The target was thiamine-phosphate synthase from Enterobacterales, an enzyme of vitamin B1 biosynthesis, and the sequence used may cover only part of it. The site spanned loops and neighbouring helices, with acidic and basic side chains set among hydrophobic patches.

Target sequence: MALLTFPATEQRLGLYPVVDSVEWIEHLLKAGVRTIQLRIKDLPEQAVESDIAHAIALGRHYQARLFINDYWQLAIKHCAYGVHLGQEDLDIARSSSDQQRAASSRTFHT

Starting antibody Fv: VH: EVQLVESGGGLVQPGGSLRLSCAASGYTDSNYRDNWVRQAPGKGLEWVGMIRLKYNFIRYNQKFKDRFTISVDKSKNTLYLQMNSLRAEDTAVYYCARKLSGIITIFLTYWGQGTLVTVSS VL: DIQMTQSPSSLSASVGDRVTITCRASKTVEDDLAWYQQKPGKAPKLLIYSASNLQSGVPSRFSGSGSGTDFTLTISSLQPEDFATYYCQQDLTSPYTFGQGTKVEIK

Residues were numbered sequentially along each chain, not by an antibody scheme. All structures and outcomes here were predicted rather than measured, and real binding may differ.

The first candidate combined heavy-chain Y55F+G102Q with light-chain S94E. Heavy-chain Y55, in CDR-H2, lay against target L43, A47 and D51 and hydrogen-bonded to D51. The backbone of heavy-chain G102, in CDR-H3, bonded to target D20, while light-chain S94, in CDR-L3, grazed target D42. Predicted binding was reduced. No reliable pose emerged, so contacts could not explain the result, although removing a bonding hydroxyl and adding an acid near target D42 were both plausible costs.

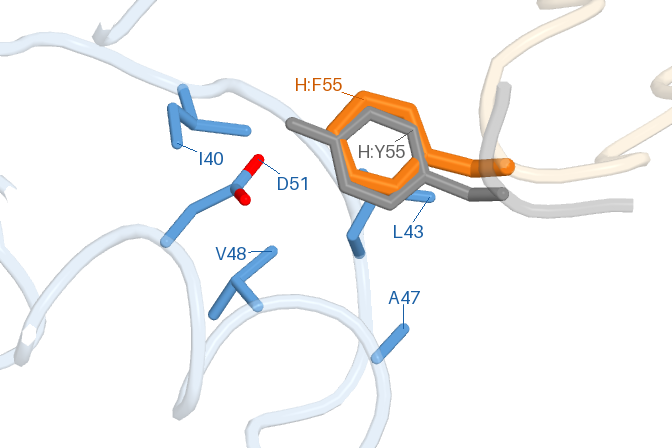
Heavy-chain Y55F beside target L43, A47 and D51, with the old side chain gray, the new one orange and target residues blue. Here and below, any dashes link polar atoms that lie close in one sampled model; the text goes by what most predictions agree on, which may be fewer bonds.

Heavy-chain R33H replaced a CDR-H1 arginine that formed a salt bridge with target D20. The substitution was predicted to be neutral, and the starting sequence remained the working design. Histidine made no stable target contact, and heavy-chain S101 lost its hydrogen bond to target S21. Other bonds to target D20 may have cushioned these losses.

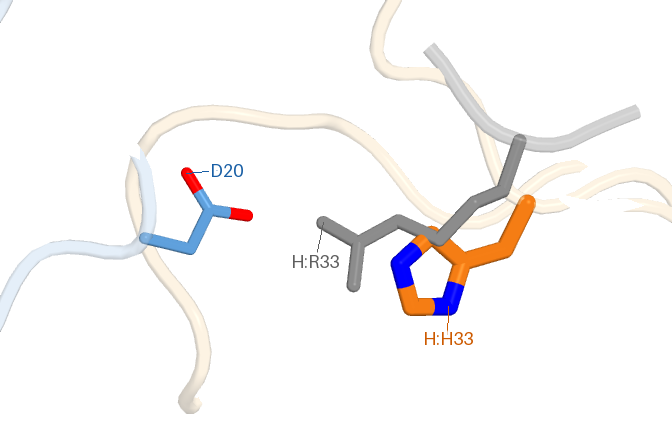
Heavy-chain R33H with target D20.

Heavy-chain S101N altered the CDR-H3 serine that hydrogen-bonded to target D20 and S21. Predicted binding was essentially unchanged, and serine was kept. Asparagine rested against target D20 without either bond, suggesting that packing by a modest polar side chain could roughly compensate.

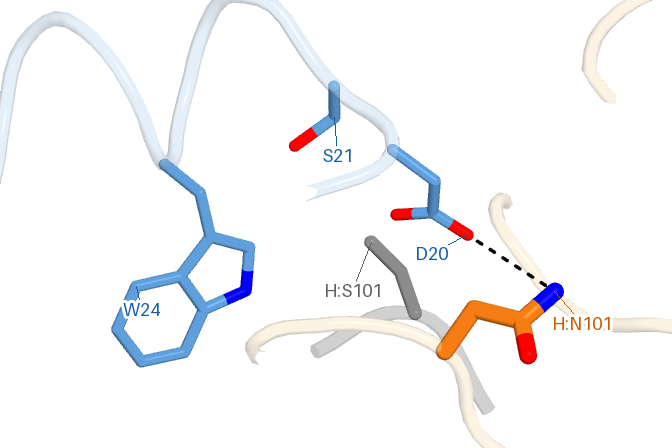
Heavy-chain S101N near target D20, S21 and W24.

Next came heavy-chain R52H+I103L. The CDR-H2 arginine had bonded to the backbone of target K41 and leaned on L43, while the CDR-H3 isoleucine contacted target V19 and W24. This candidate outperformed the start in silico and became the working design. Histidine only brushed target L43, but leucine reached target L28 as well as V19 and W24. Hydrogen bonds also appeared from heavy-chain N31 to target E23 and from heavy-chain R59 to the target D42 backbone. Broader hydrophobic coverage may have helped, though neither substitution was tested alone.

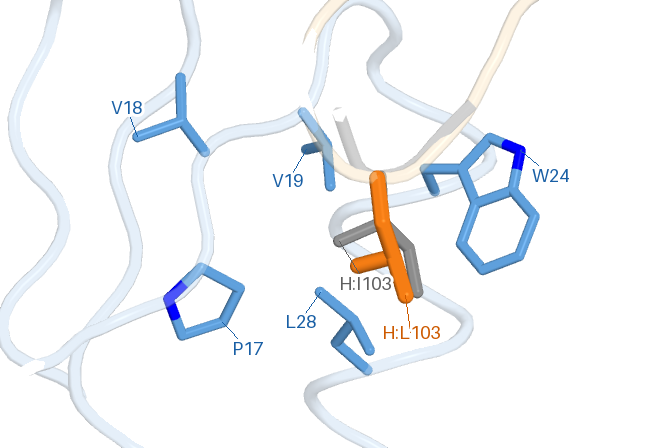
Heavy-chain I103L with target V19, W24 and L28.

Heavy-chain Y55K+G102R+I104M touched both CDR-H2 and CDR-H3. The tyrosine had covered target L43, A47, V48 and D51, bonding to D51; the glycine backbone had bonded to target D20, and the isoleucine backbone to that of target V18. The predicted effect was negative. Lysine formed a salt bridge with target D51 and contacted A47, bonding to its backbone, but heavy-chain K54 lost its own bridge to that aspartate. Arginine only skimmed target V19, D20 and W24, while methionine preserved the backbone bond. Lost aromatic packing and the missing glycine bond probably outweighed the new contacts.

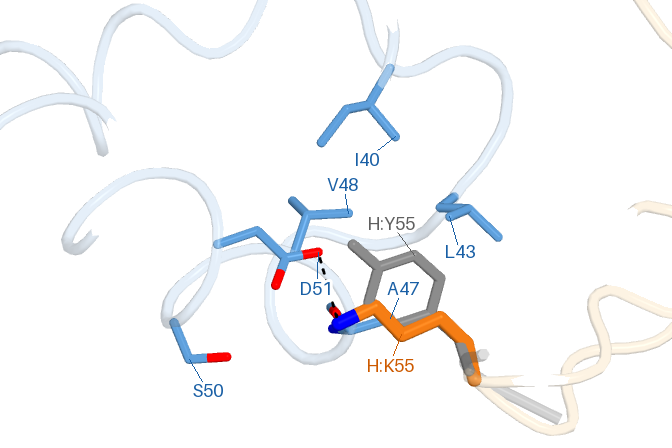
Heavy-chain Y55K among target L43, A47, V48 and D51.

In heavy-chain D29P+L103Y, the outgoing CDR-H1 aspartate had no lasting target contact, whereas the leucine lay on target V19, W24 and L28. Predicted affinity was lower. Proline likewise found no partner, tyrosine packed against target P17 instead, and the bond from heavy-chain N31 to target E23 disappeared. Either leaving the hydrophobic patch or stiffening CDR-H1 could have been responsible.

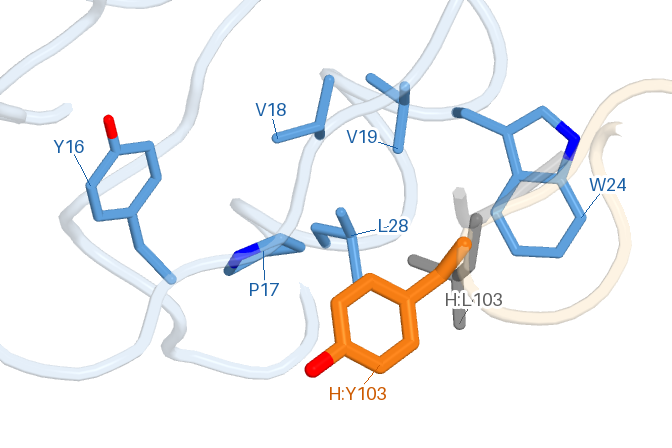
Heavy-chain L103Y with target P17, V19, W24 and L28.

Heavy-chain R59D reversed the charge of a CDR-H2 residue that held target D42 through a salt bridge and a bond to its backbone. It was predicted to be deleterious. The new aspartate made no steady contact, and heavy-chain N31 again released target E23. A short acidic side chain presumably could neither reach like arginine nor complement the target's carboxylate.

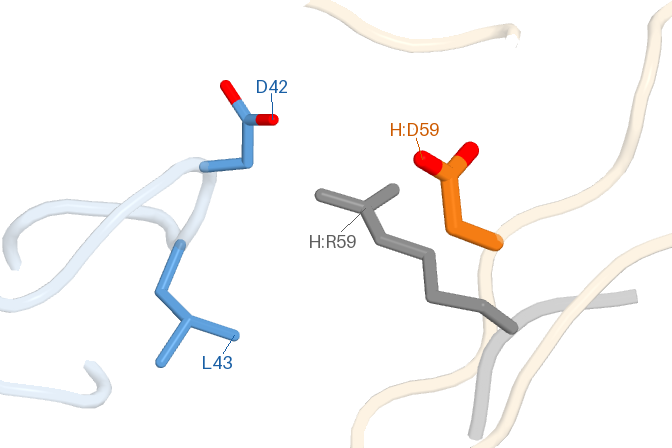
Heavy-chain R59D near target D42 and L43.

Light-chain E30I+S94P replaced a CDR-L1 glutamate salt-bridged to target R39 and a serine whose backbone bonded to target D42. The pair underperformed the working design in silico. Isoleucine scarcely reached target T110, and proline sat against target D42 without the bond. Heavy-chain R59 lost its bridge to target D42, although heavy-chain G102 gained a backbone-to-backbone bond with target D20. Trading polar interactions for nonpolar contact likely suited these charged loops poorly; proline also has no backbone NH to donate.

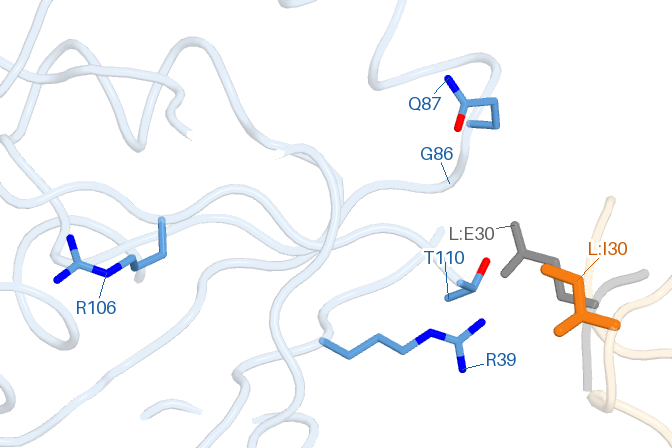
Light-chain E30I with target R39, Q87 and T110.

Heavy-chain S101H put a ring in place of the serine hydrogen-bonded to target D20. Predicted binding was reduced. Histidine both bonded to and pressed against that aspartate, but the bonds from heavy-chain I104 to target V18 and heavy-chain N31 to target E23 were lost. The extra bulk may have displaced the loop, preserving a local contact at its neighbours' expense.

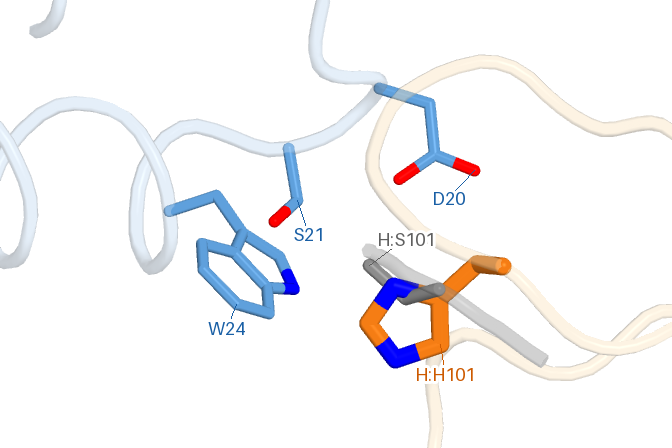
Heavy-chain S101H beside target D20, S21 and W24.

Heavy-chain R33L exchanged the arginine salt-bridged to target D20 for a hydrophobic residue. The predicted effect was negative. Leucine did not engage the target, and heavy-chain N31 lost its bond to target E23. Since histidine had been tolerated without the bridge, leucine's nonpolar character or the changed background may have mattered more than the bridge alone.

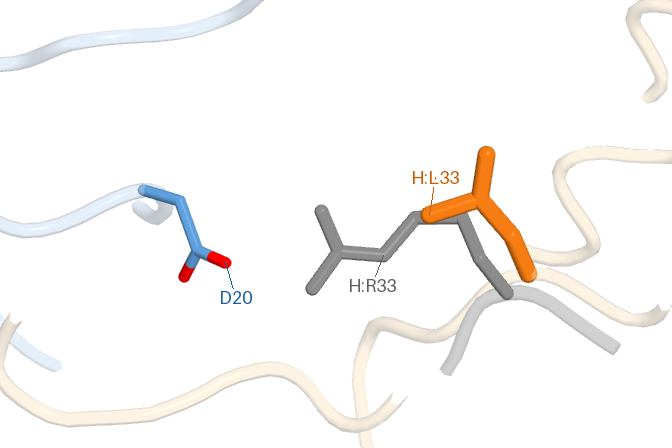
Heavy-chain R33L with target D20.

Heavy-chain I104G removed the side chain from a CDR-H3 residue whose backbone paired with that of target V18. Predicted binding was improved, and the substitution joined the working design. Glycine kept the pairing, and heavy-chain T105 gained a hydrogen bond to target R39. Isoleucine, methionine and glycine had all made the same backbone bond, so glycine's advantage probably lay in letting the loop settle more freely.

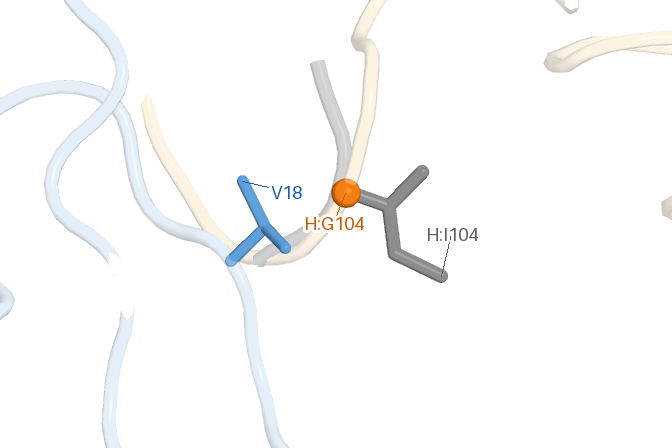
Heavy-chain I104G next to target V18.

Heavy-chain S101N was then combined with light-chain S94F+Y96E. The heavy-chain serine had bonded to target D20. In CDR-L3, the serine backbone and the tyrosine had both bonded to target D42, against which the tyrosine also packed. Predicted affinity was far lower. Asparagine only grazed target D20 and S21, and glutamate had no stable partner. The new phenylalanine and heavy-chain F57 lay against target D42, but heavy-chain R59 lost its packing and backbone bond there, and heavy-chain N31 lost its bond to target E23. Because heavy-chain S101N had been neutral in an earlier background, the light-chain pair seemed the likelier cause, stripping hydrogen bonds from a carboxylate while adding negative charge nearby.

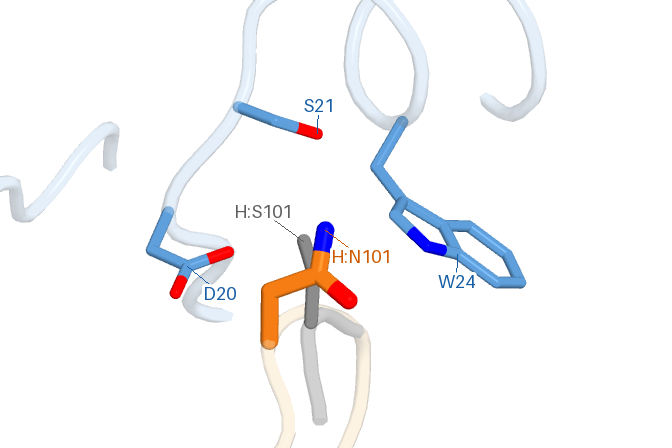
Heavy-chain S101N with target D20, S21 and W24.

Heavy-chain L103Y+I106D+T109E lay wholly within CDR-H3. The leucine had contacted target V19 and W24, while neither the isoleucine nor the threonine consistently touched the target. The combination was predicted to be beneficial and was carried forward. Aspartate formed a salt bridge with target K41, tyrosine barely met target V18 and D20, and glutamate made no steady contact. Heavy-chain K99, previously close to the like-charged target K41, now bridged to target D20. New backbone bonds linked heavy-chain S101 to target W24 and heavy-chain G104 to target R39, while heavy-chain T105 lost its bond to target R39 and light-chain D91 its bridge to target K41. Better charge pairing was a plausible explanation, but no single substitution could be credited.

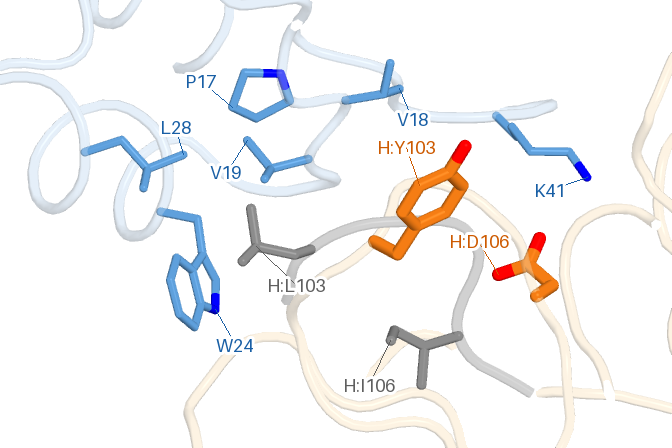
Heavy-chain L103Y+I106D with target V18, V19, W24 and K41.

Heavy-chain L53V+T105S shortened a CDR-H2 leucine without steady target contact and a CDR-H3 threonine that lightly touched target R39 and K41. The pair was predicted to be neutral and was not adopted. Valine stayed out of contact and serine bonded to target R39, but light-chain D32 lost its bridge to target K41 and heavy-chain N31 its packing against target S21. The gain and losses may have cancelled.

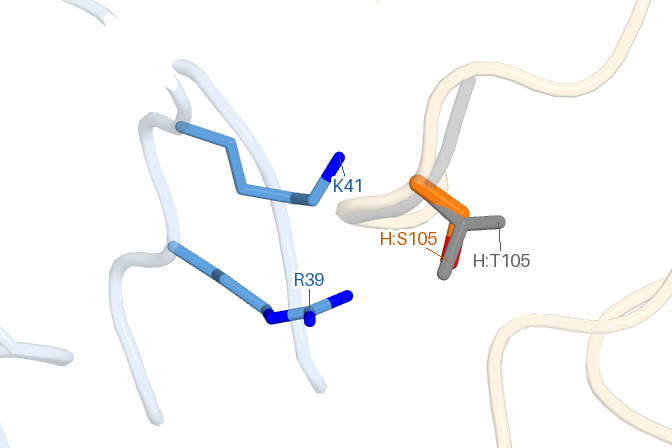
Heavy-chain T105S near target R39 and K41.

Heavy-chain K99Y+S101Y replaced the lysine bridged to target D20 and the serine bonded to target D20, S21 and, through its backbone, W24. This candidate underperformed by a wide margin in silico. Heavy-chain Y99 made no lasting contact, while heavy-chain Y101 lay across target D20 and K41 and bonded to the latter. Heavy-chain Y103 gained packing on target P17, W24 and L28, but heavy-chain G102 lost its bonds to target D20, and heavy-chain N31 left target S21. Added hydrophobic contact apparently could not replace the polar network.

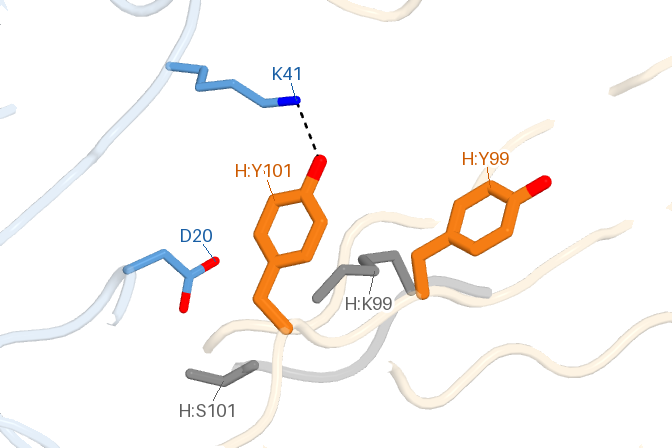
Heavy-chain K99Y+S101Y with target D20 and K41, the old binder overlaid on the new pose.

The best design overall carried heavy-chain R52H+I103Y+I104G+I106D+T109E and an unchanged light chain. Its predicted binding was greatly improved over the start, and its interface was modelled with confidence.

Final sequence: VH: EVQLVESGGGLVQPGGSLRLSCAASGYTDSNYRDNWVRQAPGKGLEWVGMIHLKYNFIRYNQKFKDRFTISVDKSKNTLYLQMNSLRAEDTAVYYCARKLSGYGTDFLEYWGQGTLVTVSS VL: DIQMTQSPSSLSASVGDRVTITCRASKTVEDDLAWYQQKPGKAPKLLIYSASNLQSGVPSRFSGSGSGTDFTLTISSLQPEDFATYYCQQDLTSPYTFGQGTKVEIK

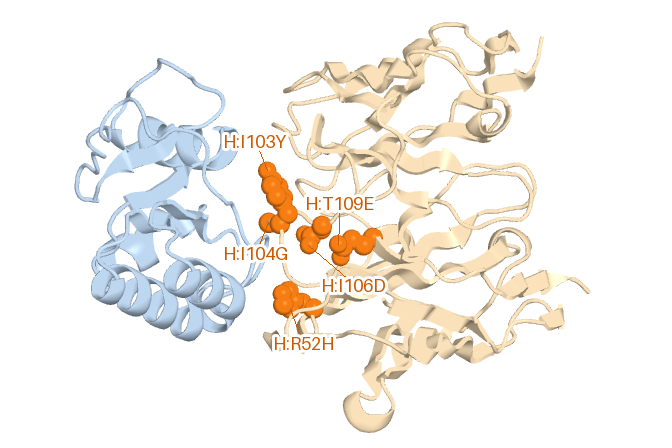
The whole final complex, with the target pale blue, the binder pale orange and side chains that differ from the start as orange spheres.

Taken together, the predictions favored matched charges and close backbone contact. Target D20 was held by basic heavy-chain R33 and K99, small polar heavy-chain S101 and the heavy-chain G102 backbone. Heavy-chain G104 bonded to target V18 and R39, while acidic heavy-chain D106 and light-chain D32 met target K41, the latter also reaching R39. Aromatic heavy-chain Y55 and F57 covered the surface around target L43, and basic heavy-chain K54 paired with target E23 and D51. Heavy-chain position 103 was less clear-cut, since tyrosine appeared in both a predicted loss and a predicted gain.

The predictions disfavored leucine at heavy-chain 33, rings at heavy-chain 101 and an acid at heavy-chain 59, facing target D42. Combined substitutions also cautioned, less directly, against replacing heavy-chain Y55 or K99, enlarging heavy-chain G102, removing the charge of light-chain E30 or adding acids at light-chain 94 and 96. Above all, the predictions favored small residues where CDR-H3 approached the target backbone, with complementary charges on either side.